Q: The target is an aminoglycoside phosphotransferase domain-containing protein from Calotrichaceae, possibly just one domain of it.

Target sequence: MHQQEILLTGGKTNLGRIVRVGDTVRRPLNINSTFVHKFLQYLENINFDASPRFLGIDEQKREIISYIEGDVPLNLGYYSDEQLIVAAKLIRCFHDATQRCSLANSKEIICHNDLSPCNFVFIDDMPTSIIDFDMAAPGTRIFDLAYAAWLWLDIGNEEISAEDQKRRLVVFTKAYGTSEINLLIEAMTKRQTILIEEGHRRQKPCMVKWAKSALQWTKSEFSHLISTANSQSTIHHS

Starting minibinder sequence: MSLELDESDGSFDFTGPEAHALRSMASRLARNGPDAADLDPATLRELYEFARHMGNEPLARRLARALAS

In silico complex, binder last:
Amino acid sequence: MHQQEILLTGGKTNLGRIVRVGDTVRRPLNINSTFVHKFLQYLENINFDASPRFLGIDEQKREIISYIEGDVPLNLGYYSDEQLIVAAKLIRCFHDATQRCSLANSKEIICHNDLSPCNFVFIDDMPTSIIDFDMAAPGTRIFDLAYAAWLWLDIGNEEISAEDQKRRLVVFTKAYGTSEINLLIEAMTKRQTILIEEGHRRQKPCMVKWAKSALQWTKSEFSHLISTANSQSTIHHS
Amino acid sequence: MSLELDESDGSFDFTGPEAHALRSMASRLARNGPDAADLDPATLRELYEFARHMGNEPLARRLARALAS
Repeated sequence: MHQQEILLTGGKTNLGRIVRVGDTVRRPLNINSTFVHKFLQYLENINFDASPRFLGIDEQKREIISYIEGDVPLNLGYYSDEQLIVAAKLIRCFHDATQRCSLANSKEIICHNDLSPCNFVFIDDMPTSIIDFDMAAPGTRIFDLAYAAWLWLDIGNEEISAEDQKRRLVVFTKAYGTSEINLLIEAMTKRQTILIEEGHRRQKPCMVKWAKSALQWTKSEFSHLISTANSQSTIHHS
Repeated sequence: MSLELDESDGSFDFTGPEAHALRSMASRLARNGPDAADLDPATLRELYEFARHMGNEPLARRLARALAS
């Protein structure tokens, strides 16, 4: 213990259990840490610069992660078209970086599984890096993107009109490079349903209520419009 | 009224889905005032613990009053 530990007051939490030591962050381990450490090493080896680096385990059995300077939002917020475009392109670069990773275990990519704005570092109001890979696991692009779209657009927030959200969804998905809107909305409702079930299992009533509200909004405003004959016609004739 | 916080090493995961739900609901209550009366006791308790943890004393007092009624 030769360097001072500085309690971080920003970042993903303000719980006092995350500390900065020089240019590093110390965080407690969890059951997924071994996978995440191998994955962060993979990202470093292929020169993916928009993630932290795994630097080892300290004497207190905490993970040592490189510190990424910038601002991390504490709330979901309302993001501009420019911010949505930059975020979607960064997510696309991240997904592309993992498509040949052996850790994907025959799945399409490695999903982050929590691509909320609160897990990005912002410089000059633009997202530049992705942090907190605790939920990372093999999966599909559409499943990971659906969660990102839900959170970056704040789907379910009644202060944002359905017309504006439909427009913003197109901005986000076009920047990512997908035209499969109906599949994205199906994945979004599946992510919301999984969260409801997890909230019940973990006895987390706020998580259940939040996810139910988002699911109801999605079904009333997105699935109705996207599940029309045009969506079926596109699938059959493309 | 005295409510004890969980002392299990401050293990609230404020970066995962639980955190997004807590922040979203707490923010809505802070802006909209009396919506706390529409929440069940388990939900109120969870939000109260979150408000206390974040140092939001005005919201914590409102939630404590709702729990007491």

A: All structures and binding effects here are computed, so they are plausible estimates rather than measurements.

Q: What does S11I/E46R do to the starting binder?

A: It is predicted to weaken binding sharply, leaving no reliable bound structure. The binder's S11, in a loop, has no lasting target contact. Its E46, in helix 2, lies against target K204, P205 and C206 and hydrogen-bonds to the C206 backbone. Reversing the charge beside a lysine may be the problem, though the substitutions are not separated.

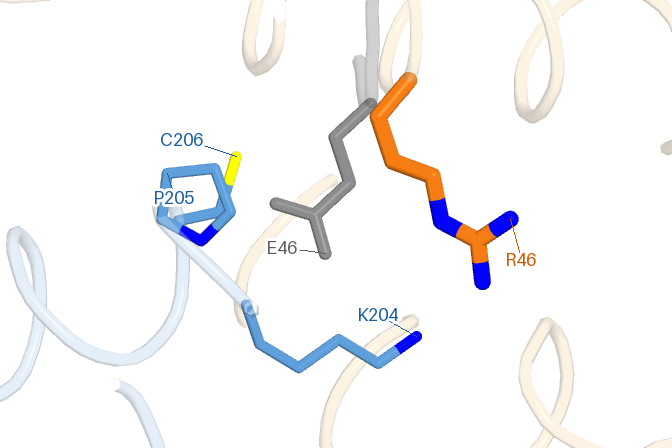
E46R near target K204, P205 and C206, with the mutant overlaid on the earlier pose, the old side chain gray, the new one orange and target residues blue. Each close-up shows one of several predicted models, with close polar atoms joined by dashes; some don't hold up in repeat predictions, and the text doesn't count them.

Q: And H20N/G33L, also on the starting design?

A: This mutant is predicted to strengthen binding and becomes the best design so far. In helix 1, H20 hydrogen-bonds to target D114 and S116. The smaller N20 bonds to D114 and Y147 instead, still resting against target L151 and W210. In the binder's loop, L33 reaches target E159, where glycine made no stable contact. Either could help, although the binder shifts and its R23 loses a hydrogen bond to target L74.

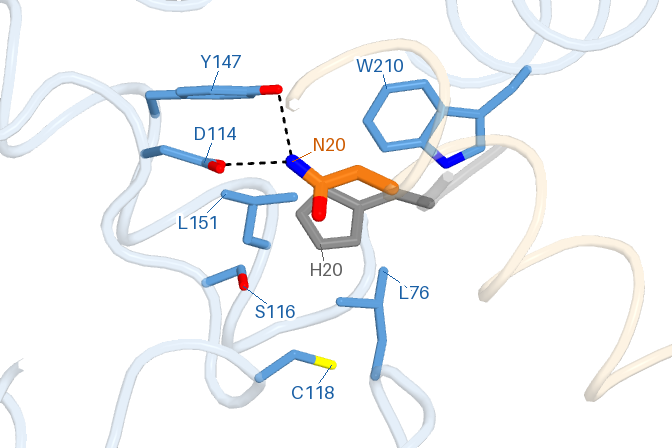
H20N among target D114, S116, Y147, L151 and W210.

Q: How does P17R/H53F compare with that design?

A: Binding is predicted to weaken. P17, in helix 1, sits against target L195 and M207; arginine keeps L195 but trades M207 for Y147 as the binder moves. In helix 2, F53 only grazes target T13, where histidine had no regular partner. A long, charged side chain may suit the hydrophobic patch at 17 poorly.

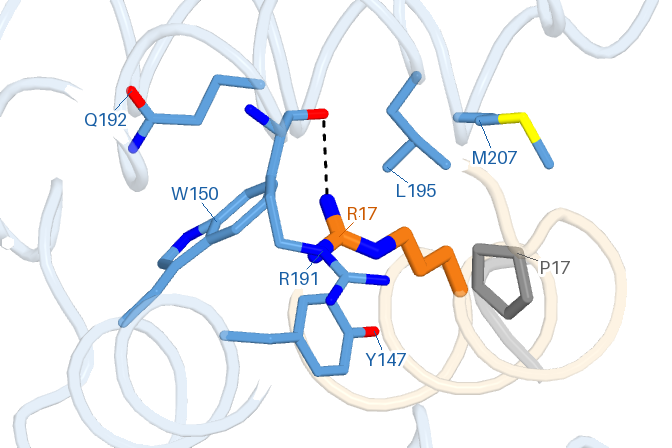
P17R beside target Y147, L195 and M207.

Q: What about N20H/M25F?

A: A large loss of binding is predicted, with no dependable placement of the binder. The substitutions replace N20, with its bonds to target D114 and Y147, and M25, which leans on target C206 and K209 from helix 1. The starting design accommodates H20, so the rigid phenylalanine is a suspect, but undoing the asparagine may also contribute.

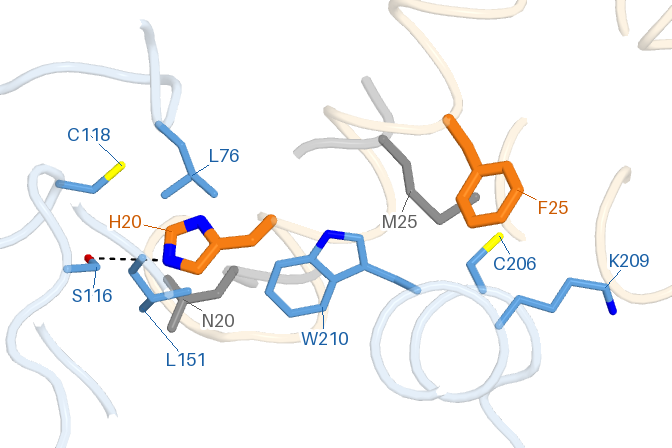
N20H/M25F with target S116, L151, C206, K209 and W210.

Q: What happens with E18F/S24A?

A: The pair is predicted to strengthen binding, and both helix 1 substitutions are kept. E18 forms salt bridges with target R202 and K204; F18 gives these up and lies against K204 and M207. S24 only brushes target L76, D154 and W210, whereas A24 settles onto W210 in a shifted pose. Nonpolar contact plausibly outweighs the lost charge pairing.

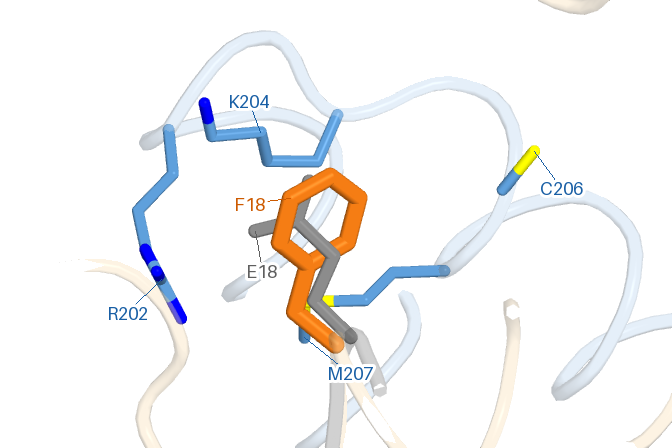
E18F near target R202, K204 and M207.

Q: And P17A/F18W on top of that?

A: Predicted binding is essentially unchanged, so neither is adopted. The pose moves, with binder A17 keeping target L195 but losing M207, and W18 touching the same K204 and M207 as phenylalanine. These sites seem to accept other nonpolar residues, unless the two effects cancel.

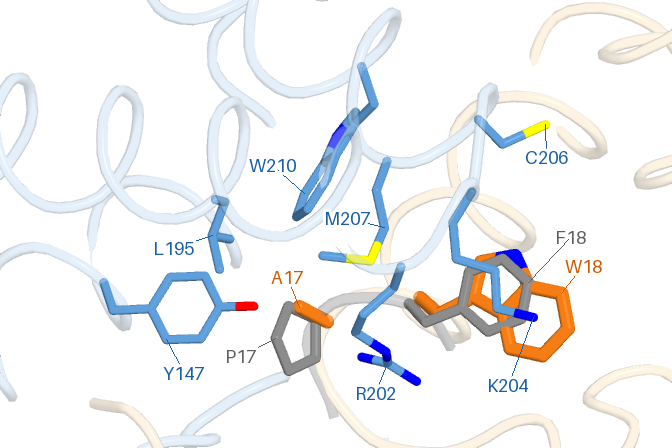
P17A/F18W beside target L195, K204 and M207.

Q: What does S27R/P34I do?

A: Stronger binding is predicted, making this the best design so far. S27, in helix 1, touches target N75; the longer arginine hydrogen-bonds to the backbone of target L76 and lies along G77. Binder loop position 34 stays free of lasting contacts. Elsewhere, binder R23 regains its bond to target L74, P17 meets target M135, and R31 rests against target E159. The gain may therefore be spread across the interface.

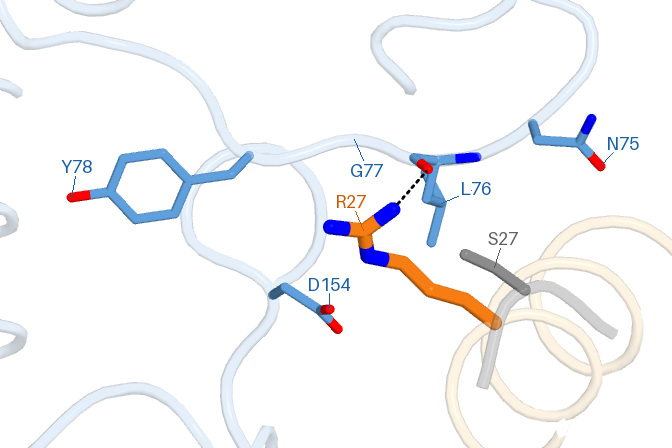
S27R beside target N75, L76 and G77.

Q: How does N20S/L33R fare?

A: It is predicted to weaken binding greatly. Binder S20 preserves the hydrogen bonds to target D114 and Y147 but no longer reaches L151, while R33 adds a salt bridge to target E159. The binder's P17, A21 and R28 lose touch with target M207, C206 and N157, respectively. Looser packing may cost more than new charge pairs return, including one between binder R27 and target D154.

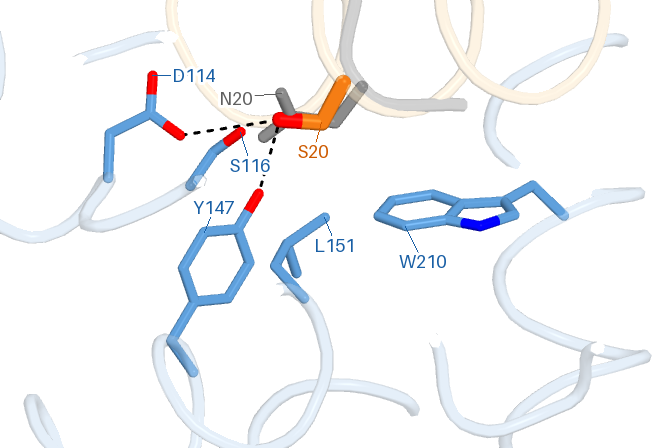
N20S among target D114, Y147, L151 and W210.

Q: What about E7Q/R23P?

A: Predicted binding weakens markedly. Binder loop position 7 has no persistent target contact either way. R23 bonds to the target's L74 backbone and touches C118, whereas P23 only skims L74 and N75. The binder shifts, and its N20 loses the bond to target D114. Proline lacks a backbone NH and could distort the middle of helix 1.

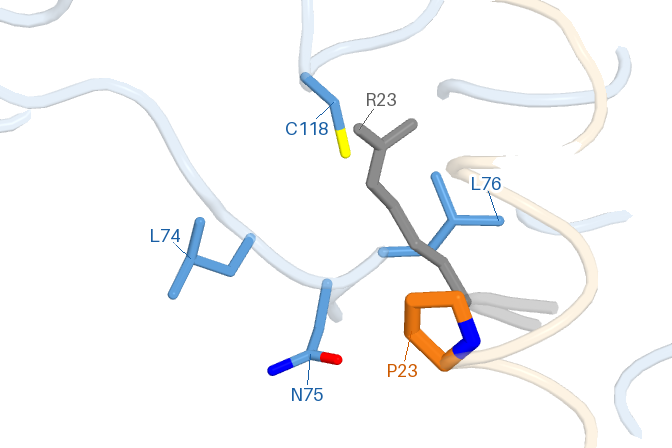
R23P near target L74, N75 and C118.

Q: And N20L/E46P?

A: This mutant is predicted to weaken binding severely, and its position on the target is uncertain. Leucine cannot reproduce binder N20's side-chain bonds to target D114 and Y147. Proline replaces E46 beside target K204, P205 and C206, and may also disturb helix 2. Either could be enough.

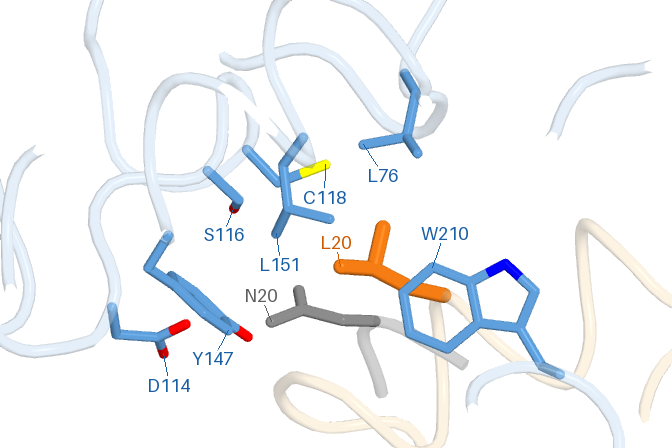
N20L among target D114, Y147, L151 and W210.

Q: What is the effect of N20R/E46A?

A: Much weaker binding is predicted, again without a trustworthy complex. Arginine is far longer than the asparagine that fits between target D114, Y147, L151 and W210. Alanine favors helices, but lacks the charge and reach of binder E46 at the target's K204 to C206 stretch. Their separate costs are unknown.

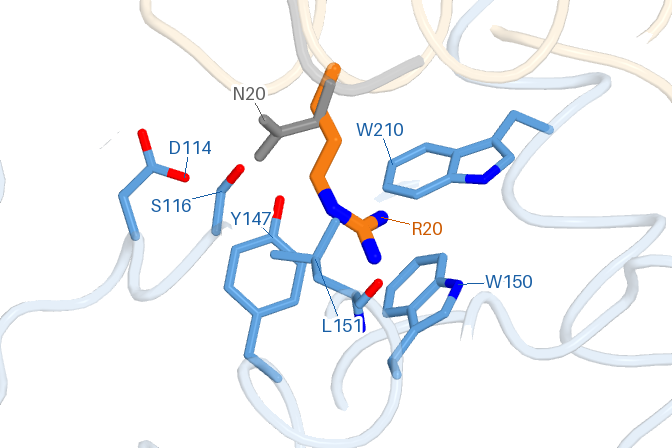
N20R, overlaid on the earlier pose, near target D114, Y147 and W210.

Q: How about E7D/E46K?

A: The pair is predicted to weaken binding drastically, with no clear binding arrangement. E7D is a conservative substitution at a binder position without stable target contact. That points to E46K, which puts a positive charge where glutamate meets target K204 and bonds to the C206 backbone.

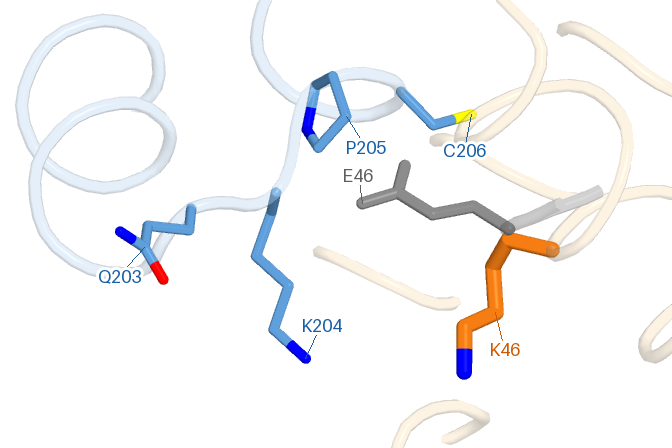
E46K beside target K204, P205 and C206.

Q: What does R23F/H53T do?

A: It leaves predicted binding about level and is not kept. Binder F23 exchanges arginine's hydrogen bond for packing against target L74 and N75, and T53 loses histidine's contact with target G10. In the shifted pose, binder N20 lets go of target D114, while R28 gains target E158 and S213, perhaps compensating. Arginine is apparently not essential at 23.

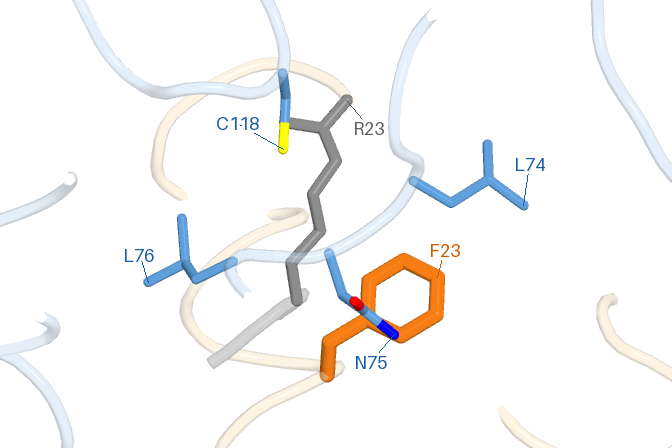
R23F near target L74, N75 and C118.

Q: And G10E/D13W?

A: Weaker binding is predicted. Neither binder loop position engages the target consistently, before or after. Elsewhere, binder R27 loses its bond to target L76 and M54 leaves target L74, though M25 gains target W210. An altered loop shape is possible, but direct contacts do not explain the result.

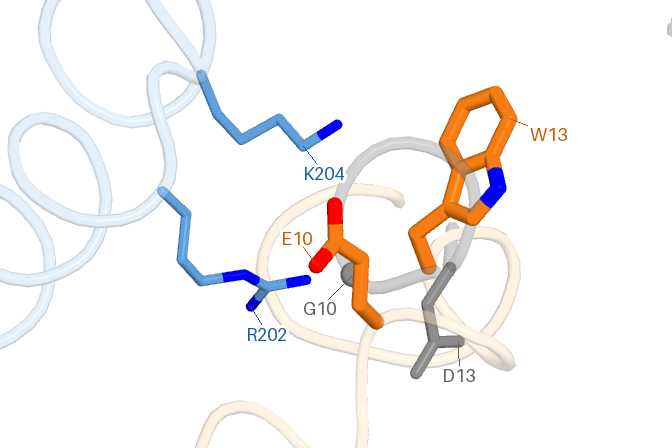
G10E/D13W with target R202 and K204, the old binder overlaid on the new pose.

Q: What happens with F12M/R27Q?

A: No real change in binding is predicted, and the best design so far stays. Binder loop position 12 has no regular target partner in either form. Q27 loses the hydrogen bond to target L76 and only lightly touches L76, G77 and D154, suggesting that this bond is dispensable.

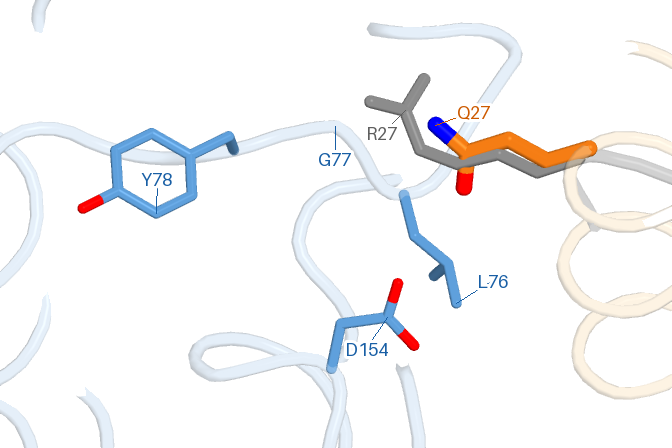
R27Q beside target L76, G77 and D154.

Q: How does F18D/R27S compare?

A: It is predicted to weaken binding. Binder D18 makes salt bridges with target R202 and K204 and still touches M207, but S27 loses steady contact and P17 comes away from target M135 and M207. As with glutamate, charge pairing at 18 seems a poor replacement for an aromatic ring, although shortening residue 27 may share the cost.

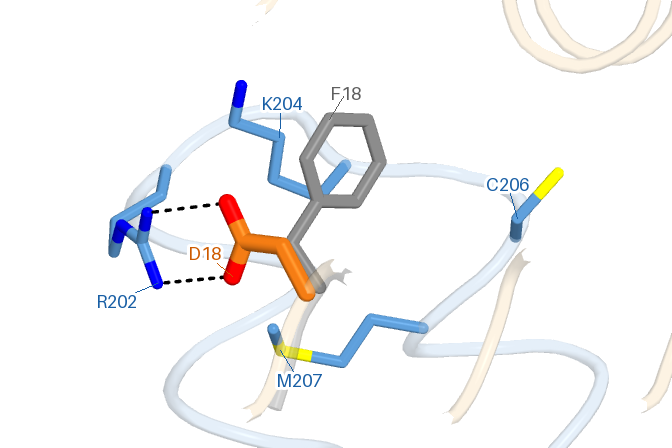
F18D near target R202, K204 and M207.

Q: What about G16L/N20R?

A: A steep drop in binding is predicted. Just before helix 1, binder G16 grazes target D114 and M135, and leucine only grazes D114 and N119. R20 forms a salt bridge with target D114 and bonds to S116, but loses Y147. The binder shifts, taking its R23 off target L74 and C118 and its P17 off M135. Extra bulk at either position may prevent helix 1 from seating well.

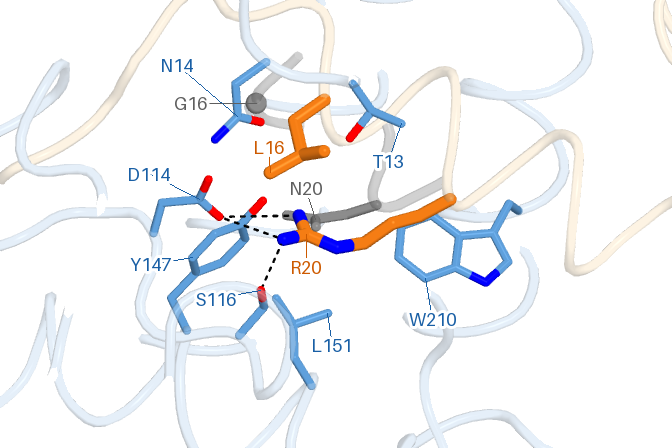
G16L/N20R with target D114, S116, Y147 and W210.

Q: Which design comes out best overall?

A: The one carrying E18F/H20N/S24A/S27R/G33L/P34I. It is predicted to bind much more strongly than the start, with a confidently modelled interface.

Final sequence: MSLELDESDGSFDFTGPFANALRAMARRLARNLIDAADLDPATLRELYEFARHMGNEPLARRLARALAS

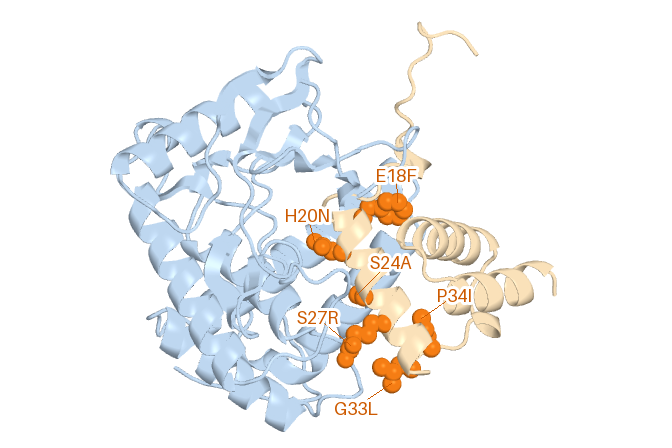
The whole final complex, with the target pale blue, the binder pale orange and side chains that differ from the start as orange spheres.

Q: What does this target want from a binder?

A: The predictions favor a closely seated helix 1, with nonpolar binder residues at 17, 18, 21, 22, 24 and 25 covering target L195, M207, C206 and W210. An aromatic ring suits 18, and alanine suits 24. At binder position 20 they favor asparagine, which bonds to target D114 and Y147 while touching L151 and W210.

On helix 2, they favor keeping E46 against target K204, P205 and C206. Around this core, binder R28, R31 and D40 pair with target D154, E159 and K209, and L33 also touches E159. Binder R23 and R27 bond to the target backbone at L74 and L76, though phenylalanine and glutamine, respectively, appear tolerated.

The predictions argue against replacing N20 or E46, putting proline in the middle of helix 1, placing charge at 17 or 18, or adding salt bridges at the expense of packing. Since the substitutions all come in pairs, each single-position preference remains an inference.